# Nanobody mutations at an acidic surface of a nucleotidyltransferase domain

Target sequence: MPTMIAADADTPVDTEAVRSVLCDHPVEFAVLFGSAARGEFHGESDVDVGVVFESFRTVRAYRTAREELIADLMSATGRNEIDLVDLDDAEPSVARHALSDAVVLLGDTARLSDLRDRYRVDENDSEFRTRLDRALERAGS

Starting nanobody (VHH) sequence: EVQLVESGGGLVQTGDSLRLSCAASGSTSGIRLMAWFRQAPGKQRELVARVYTSGHESYADFAKVRFTISRDTAKQTVYLQMSSLRPEDTAVYYCAVRKFGEYYWGQGTQVTVSS

In silico complex, binder last:
């Protein structure tokens, strides 16, 4: 729909349209994140979607499914740029960002908690190793 | 606008195999998946299996072992191979396609499994 009059200015992402697209694809779980999820979305902002795909037998099938989903999301939102994050295969910092203020679009909301736990930084382990390394460096100098 | 023609249903005995076919014709652009559903008497319609344009297949838990979905892309046809049939598989089986977020349904084909 070419909503040329007001769509880009203050129009939020049509989450029902996005959800409908997601149901056409082999997606088990999906979230909206970024500016759209925070209500800060503007006409030039990317639409940021995090997904968990069903398991694929081949890289070709995965790549095709990903490309088709992106194309359909572009069509449904009217955007040329879709930021699609695979929550099962993302760099941890990217996944944590996608999950921080996420709005669930599809799937069990308990999955959101499980994913957040999976990508949580263990501050105690990380900070301990950093302090130990620094202490060892100082002792050796 | 999209037309779905199912075939292959019938009366069979416990332990038999049966292959259902569904051809899609007419306005087929925008189809992302084809699927089989079933509805037993007094029950809600339930998904059996689906196959996506990517070639990815997914199955309901009850179907994972005994049923296989497949697709002939050139003919826009989907098949359901059913093995080791049981009386509880008795149902009307419906072919469906999903196009632009909506399901489109065939007329259904009866499968009856006698003990």
């Amino acid at each position: 729909m070419p909503t040329m009059i007001a769509a880009d200015a203050d129009t939020p992402v049509d989450t029902e349209a996005v959800r409908s697209v997601l149901c056409d694809h082999p997606v088990e779980f999906a979230v909206l994140f970024g500016s759209a999820a925070r209500g800060e979305f503007h006409g030039e902002s990317d639409v940021d979607v995090g997904v968990v795909f069903e398991s694929f037998r081949t890289v070709r099938a995965y790549r095709t499914a990903r490309e088709e989903l992106i194309a359909d999301l572009m069509s449904a939102t009217g955007r040329n740029e879709i930021d699609l994050v695979d929550l099962d295969d993302a760099e941890p910092s990217v996944a944590r960002h996608a999950l921080s203020d996420a709005v669930v679009l599809l799937g069990d909301t308990a999955r959101l908690s499980d994913l957040r736990d999976r990508y949580r930084v263990d501050e105690n382990d990380s900070e301990f190793r950093t302090r130990l390394d620094r202490a060892l460096e100082r002792a050796g100098s | 606008e999209v037309q779905l023609v199912e075939s292959g249903g019938g009366l069979v005995q416990t332990g038999d195999s049966l292959r259902l076919s569904c051809a899609a014709s007419g306005s087929t652009s925008g189809i992302r998946l084809m699927a089989w559903f079933r509805q037993a008497p007094g029950k809600q319609r339930e998904l059996v299996a689906r196959v996506y344009t990517s070639g990815h297949e997914s199955y309901a838990d009850f179907a994972k072992v005994r049923f296989t979905i497949s697709r002939d892309t050139a003919k826009q046809t989907v098949y359901l191979q059913m093995s080791s049939l049981r009386p509880e598989d008795t149902a009307v089986y419906y072919c469906a396609v999903r196009k632009f977020g909506e399901y489109y349904w065939g007329q259904g084909t009866q499968v009856t499994v006698s003990s």

The target was a polymerase beta nucleotidyltransferase domain-containing protein from unclassified Halobacteriales. The site comprised a helix end and loop around Asp24, His25 and Pro26, a loop bearing Glu54 and Phe56, and a helix carrying Glu68 and Asp72. The nanobody initially met this acidic surface with arginines: Arg32 in CDR1 paired with target Asp72, Arg50 in CDR2 with target Glu54, and Arg98 in CDR3 with target Asp24.

Nothing was tested at the bench, so all structures and binding effects are computed predictions. Residues are numbered sequentially along each chain, not by an antibody scheme. Each mutant was built on, and compared with, the best design so far, called the baseline.

## The central contacts and their neighbours

The first mutant combined His56Met in CDR2 with Arg98Asn in CDR3 and was predicted to weaken binding greatly. Binder His56 had rested against target Pro26, Glu54 and Phe56, hydrogen bonding to Glu54 and the Ser55 backbone. Methionine lacks that polar ring, and asparagine cannot replace the salt bridge to target Asp24. The mutant could not be placed reliably, and neither mutation could be blamed alone.

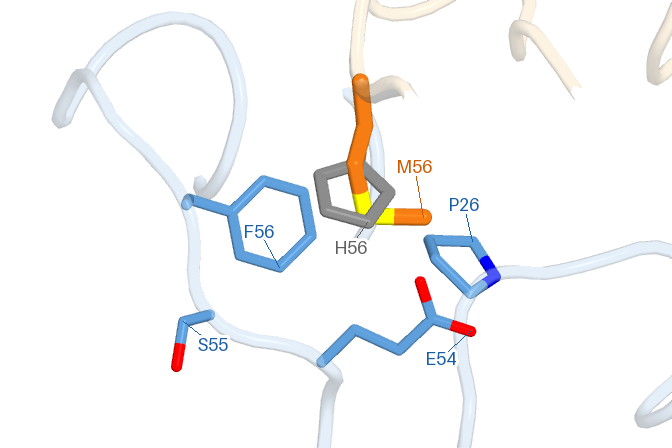
His56Met laid onto the earlier pose near target Pro26, Glu54, Ser55 and Phe56, with the old side chain gray, the new one orange and target residues blue. Only one of the repeated predictions is pictured each time, with dashes for its possible hydrogen bonds; the text goes by what most predictions agree on, which may be fewer bonds.

Leu33Ile in CDR1, together with Tyr52Phe in CDR2, outperformed the baseline in silico. Binder Ile33 lay against target Asp24 as leucine had, while Phe52 kept the tyrosine's contacts with target His25 and Pro26 but lost Asp24. The hydroxyl thus seemed dispensable, although the contacts did not explain the gain. Both mutations were carried forward.

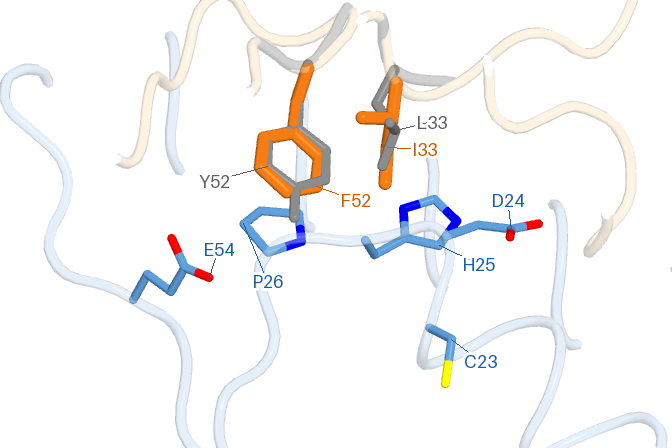
Tyr52Phe and Leu33Ile beside target Asp24, His25 and Pro26.

Ser54Thr in CDR2 left predicted affinity about the same. The serine had sat against target Thr64 and Ala65, whereas the branched threonine only grazed Glu68, and binder Thr53 lost its hydrogen bond to that glutamate. A new salt bridge from binder Arg32 to target Asp24 may have offset the losses. Serine was retained.

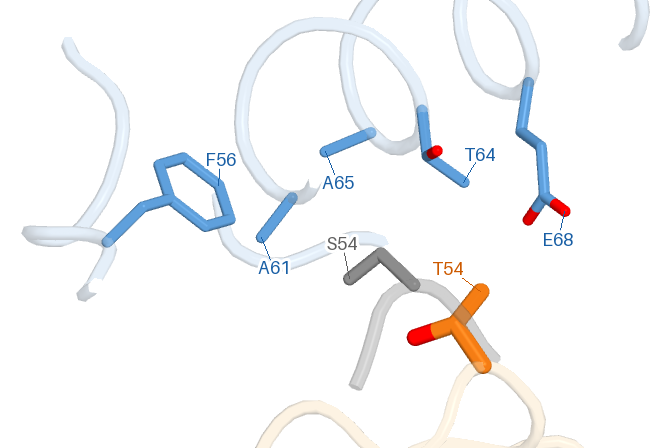
Ser54Thr with target Thr64, Ala65 and Glu68.

Lys99Arg in CDR3 was predicted to strengthen binding and entered the baseline. Neither side chain touched the target consistently, so the effect was presumably indirect. Binder Phe52 regained contact with target Asp24 and binder Arg98 formed a hydrogen bond to the target's Ser20 backbone, while the backbone of binder Gly101 lost its bond to Asp24.

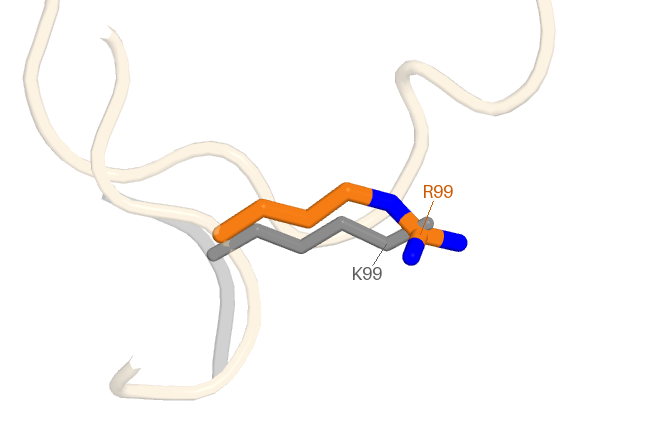
Lys99Arg, with no target residue near enough to be drawn.

## The salt bridges and the edges of the site

With Arg98Thr, predicted affinity was far lower. The arginine had lain along target Cys23 and Asp24, pairing with the aspartate and reaching the Ser20 backbone. The short, neutral threonine scarcely brushed Asp24, suggesting that the position needed charge, reach or both.

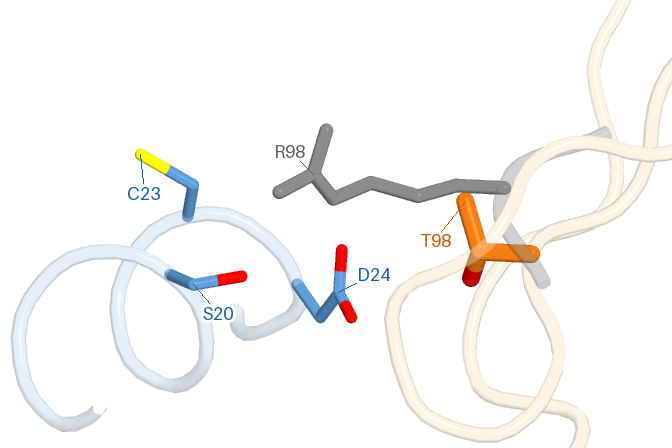
Arg98Thr opposite target Ser20, Cys23 and Asp24.

The pairing of Arg32Gln in CDR1 with Ser58Val in CDR2 was expected to hurt severely. In the baseline, binder Arg32 formed salt bridges with target Glu68 and Asp72, while Ser58 only skimmed target Glu54. Loss of the positive charge was a plausible cause, but no dependable complex was modelled and the mutations were not separated.

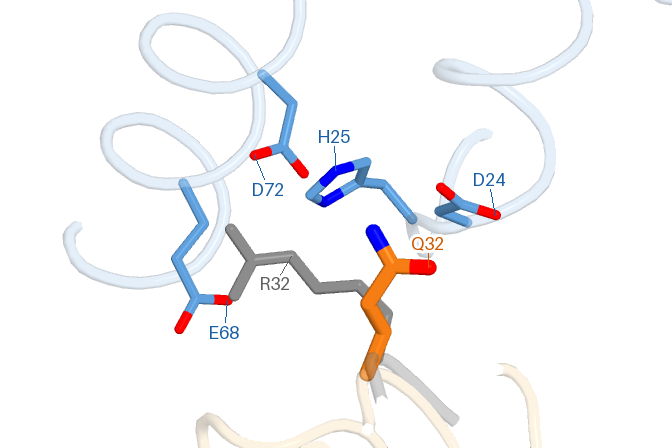
Arg32Gln overlaid on the earlier pose among target Asp24, His25, Glu68 and Asp72.

Gly101Ile in CDR3 underperformed in silico by a wide margin. The glycine had made only glancing contact with target Ser20 and Asp24, yet the mutant had no well-defined position on the target. A bulky side chain may have crowded this edge or prevented a loop conformation open to glycine.

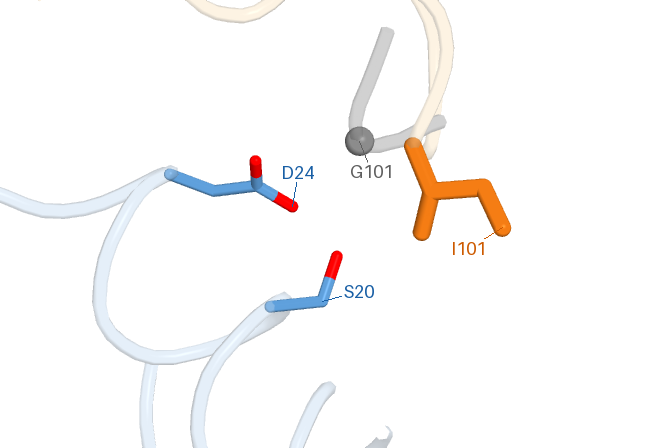
Gly101Ile superimposed on the earlier pose beside target Ser20 and Asp24.

Ser58Arg was predicted to weaken binding sharply. Where the serine had hardly reached target Glu54, the arginine formed a salt bridge with it, but binder Arg50 lost its own. The salt bridge from binder Arg32 to target Glu68 and the bond from binder Arg98 to target Ser20 also disappeared. The added charge appeared to compete for an acid that already had a partner.

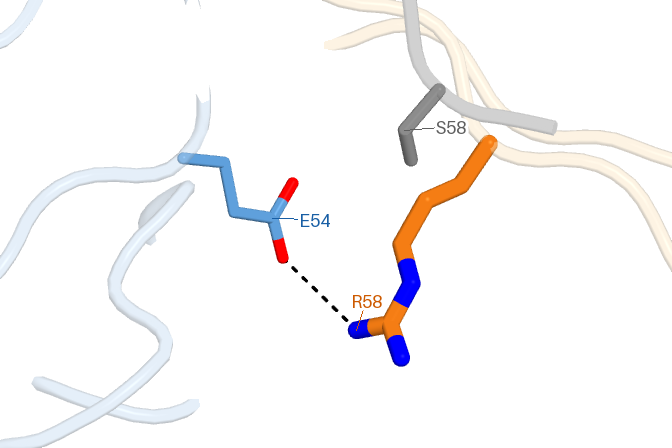
Ser58Arg next to target Glu54.

A mutant carrying Arg32Tyr and Gly101Tyr had much lower predicted affinity. It removed the charge facing target Glu68 and Asp72 and put a large ring where glycine had lightly touched Ser20 and Asp24. Either change could have been responsible, and the modelled complex was too uncertain to show new contacts.

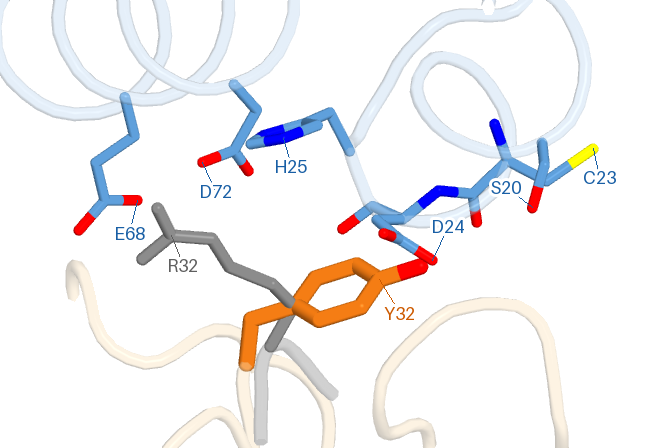
Arg32Tyr laid onto the earlier pose near target Asp24, His25, Glu68 and Asp72.

Arg32Lys with the CDR2 mutation Thr53Gly made no appreciable difference to predicted binding and was not adopted. Lysine kept the contact with target Asp24 and the salt bridge to Asp72 but gave up His25 and Glu68. Glycine lost the threonine's hydrogen bond to Glu68, and binder Ser54 left target Thr64 and Ala65. The conserved charge may have helped, but the contacts did not explain why these losses cost so little.

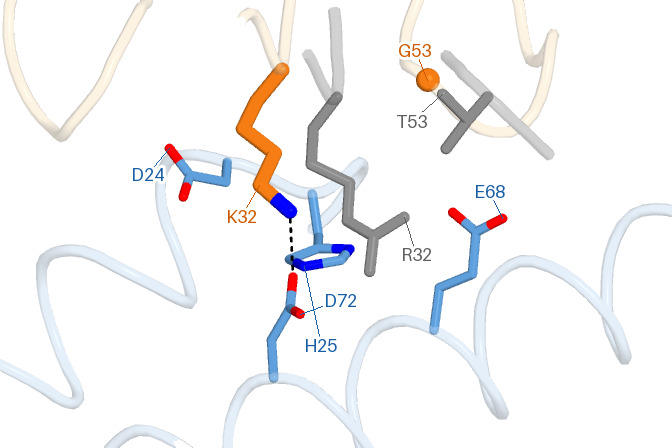
Arg32Lys and Thr53Gly with target Asp24, His25, Glu68 and Asp72.

## The CDR2 face and the flanking arginines

Ser54Arg was expected to hurt binding. The position exchanged its contacts with target Thr64 and Ala65 for a salt bridge to Glu68, while binder Arg32 lost its hold on target Glu68 and His25. As at position 58, an extra arginine seemed to displace an existing pairing, though the predicted penalty here was smaller.

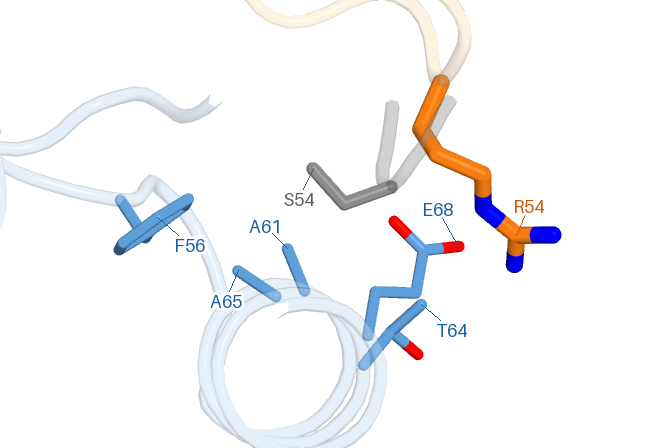
Ser54Arg alongside target Thr64, Ala65 and Glu68.

Predicted affinity fell steeply when Phe52Tyr was combined with Ser58Asp. The restored tyrosine touched target Asp24, His25 and Pro26 just as phenylalanine had. The aspartate, however, brought a negative charge close to target Glu54, whose salt bridge with binder Arg50 was lost, and binder Arg98 released target Ser20 and Cys23. Either charge at position 58 thus appeared to disturb the Arg50 pairing, although aspartate was not tried alone.

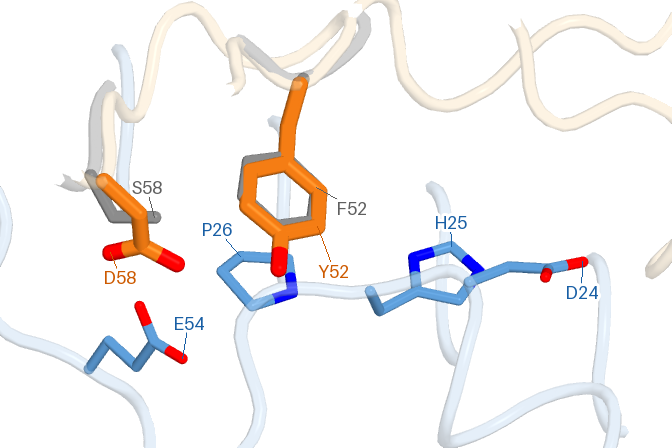
Phe52Tyr and Ser58Asp with target Asp24, His25, Pro26 and Glu54.

Arg98Lys greatly underperformed the baseline in silico. Lysine preserved the salt bridge to target Asp24 but lost the contact with Cys23 and the hydrogen bond to the Ser20 backbone. Taken with the threonine mutant, this suggested that charge alone was insufficient, and that arginine's broad guanidinium group was needed to engage the acid and the backbone together.

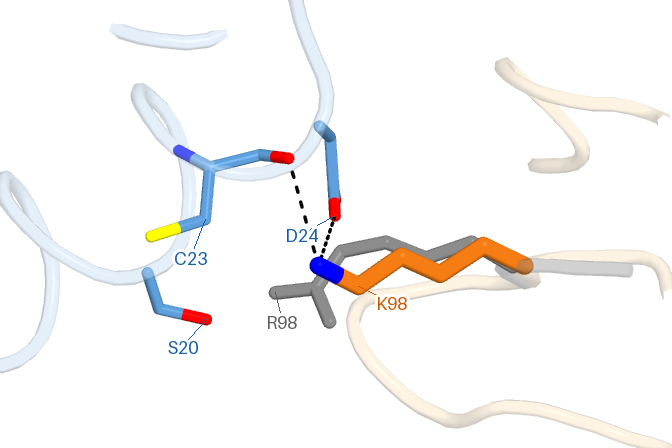
Arg98Lys facing target Ser20, Cys23 and Asp24.

Together, Thr53Ile and His56Arg were predicted to weaken binding drastically. Isoleucine removed the hydroxyl that had bonded to target Glu68, and a long, flexible cation replaced the compact ring lying against target Pro26, Glu54 and Phe56. No trustworthy binding geometry emerged, so the share of each mutation remained unknown.

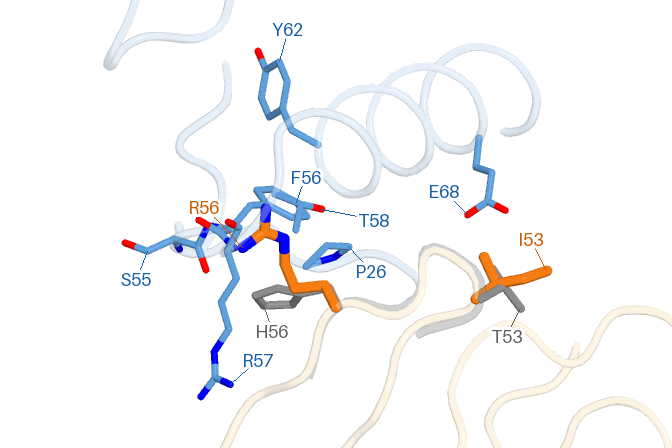
His56Arg and Thr53Ile overlaid on the earlier pose near target Pro26, Phe56, Arg57 and Glu68.

Ser54Ile with His56Leu gave far lower predicted affinity. Isoleucine added bulk where serine had met target Thr64 and Ala65, and leucine could not reproduce the histidine's hydrogen bond to target Glu54. Like the other mutants lacking binder His56, this one could not be positioned with confidence. That pattern implicated the histidine, although it was never changed alone.

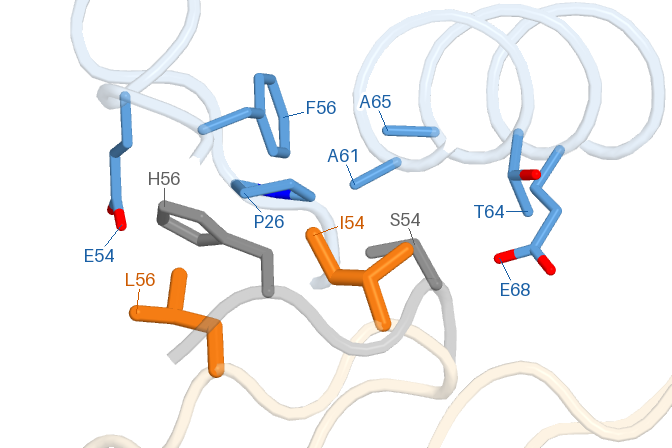
His56Leu and Ser54Ile among target Pro26, Glu54, Phe56, Thr64 and Ala65.

Ile33Met with Thr53Ser was expected to help, and both mutations joined the baseline. Methionine touched target Asp24 more lightly than isoleucine had, and serine kept the hydrogen bond to Glu68. Elsewhere, binder Ser54 reached target Ala61, Arg98 bonded to the target's Cys23 backbone, and the Gly101 backbone recovered its bond to target Asp24. The loops may have settled more favourably, but neither mutation could be credited separately.

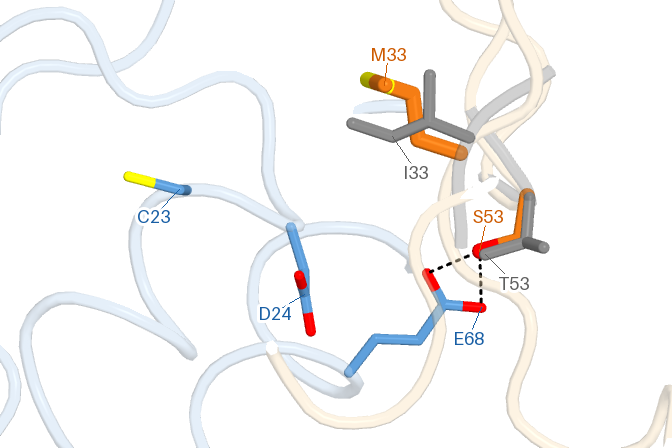
Ile33Met and Thr53Ser with target Cys23, Asp24 and Glu68.

Against this baseline, Arg32Lys with Ser54Asn underperformed heavily in silico. Lysine again held target Asp24 and Asp72 while losing His25 and Glu68. Asparagine traded the serine's contacts with target Ala61, Thr64 and Ala65 for a hydrogen bond to Glu68, which binder Ser53 no longer engaged. The newly gained CDR3 bonds also vanished. Because lysine had been tolerated earlier, the asparagine or the combination was the likelier cause, although the backgrounds differed.

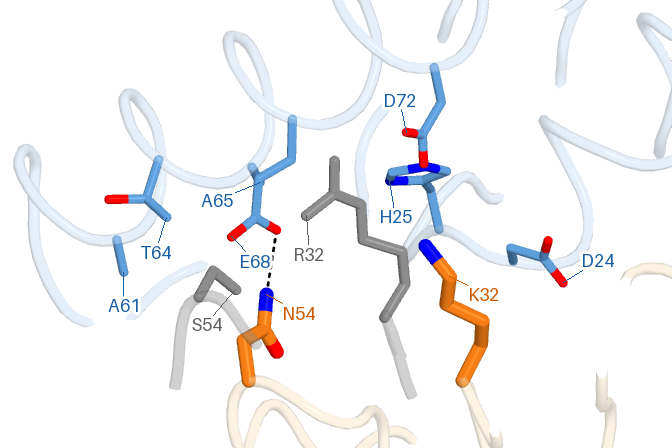
Arg32Lys and Ser54Asn near target Asp24, Ala61, Thr64, Ala65, Glu68 and Asp72.

## The interface as a whole

The best design carried Leu33Met, Tyr52Phe, Thr53Ser and Lys99Arg relative to the start. Its predicted affinity was far higher than that of the starting nanobody, and its interface was modelled with confidence.

Final sequence: EVQLVESGGGLVQTGDSLRLSCAASGSTSGIRMMAWFRQAPGKQRELVARVFSSGHESYADFAKVRFTISRDTAKQTVYLQMSSLRPEDTAVYYCAVRRFGEYYWGQGTQVTVSS

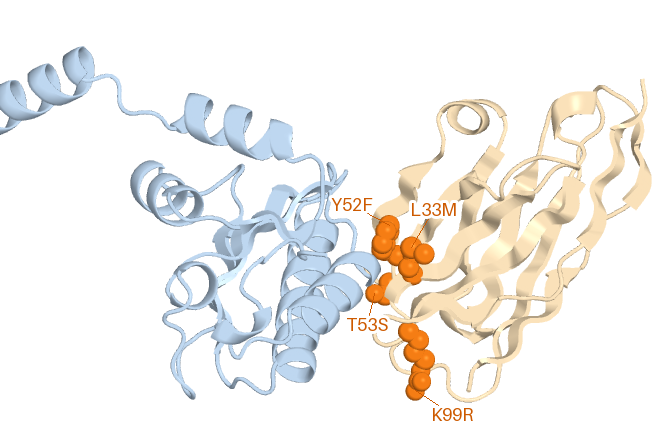
The whole final complex, with the target pale blue, the binder pale orange and the side chains that differ from the start as orange spheres.

The predictions favoured a binder that met the target's acids with well-placed arginines: Arg98 at Asp24 and the adjoining backbone, Arg50 at Glu54, and Arg32 at Glu68 and Asp72. Position 98 appeared to need arginine specifically, whereas position 32 accepted lysine in one combination. Between these salt bridges, the preferred binder had an aromatic ring at 52 against target His25 and Pro26, histidine at 56 against the target's Glu54 loop, and small hydroxyl-bearing side chains at 53 and 54 along the Glu68 helix. Glycine at 101 left the backbone free to approach target Asp24.

The predictions argued against charge at binder position 58, bulk at 101, side chains larger than threonine at 54, and replacement of His56 or Arg98. Extra arginines were disfavoured where they took over an acid that was already paired. The predicted gains came from conservative mutations, within or beside the interface, that left the main salt bridges in place.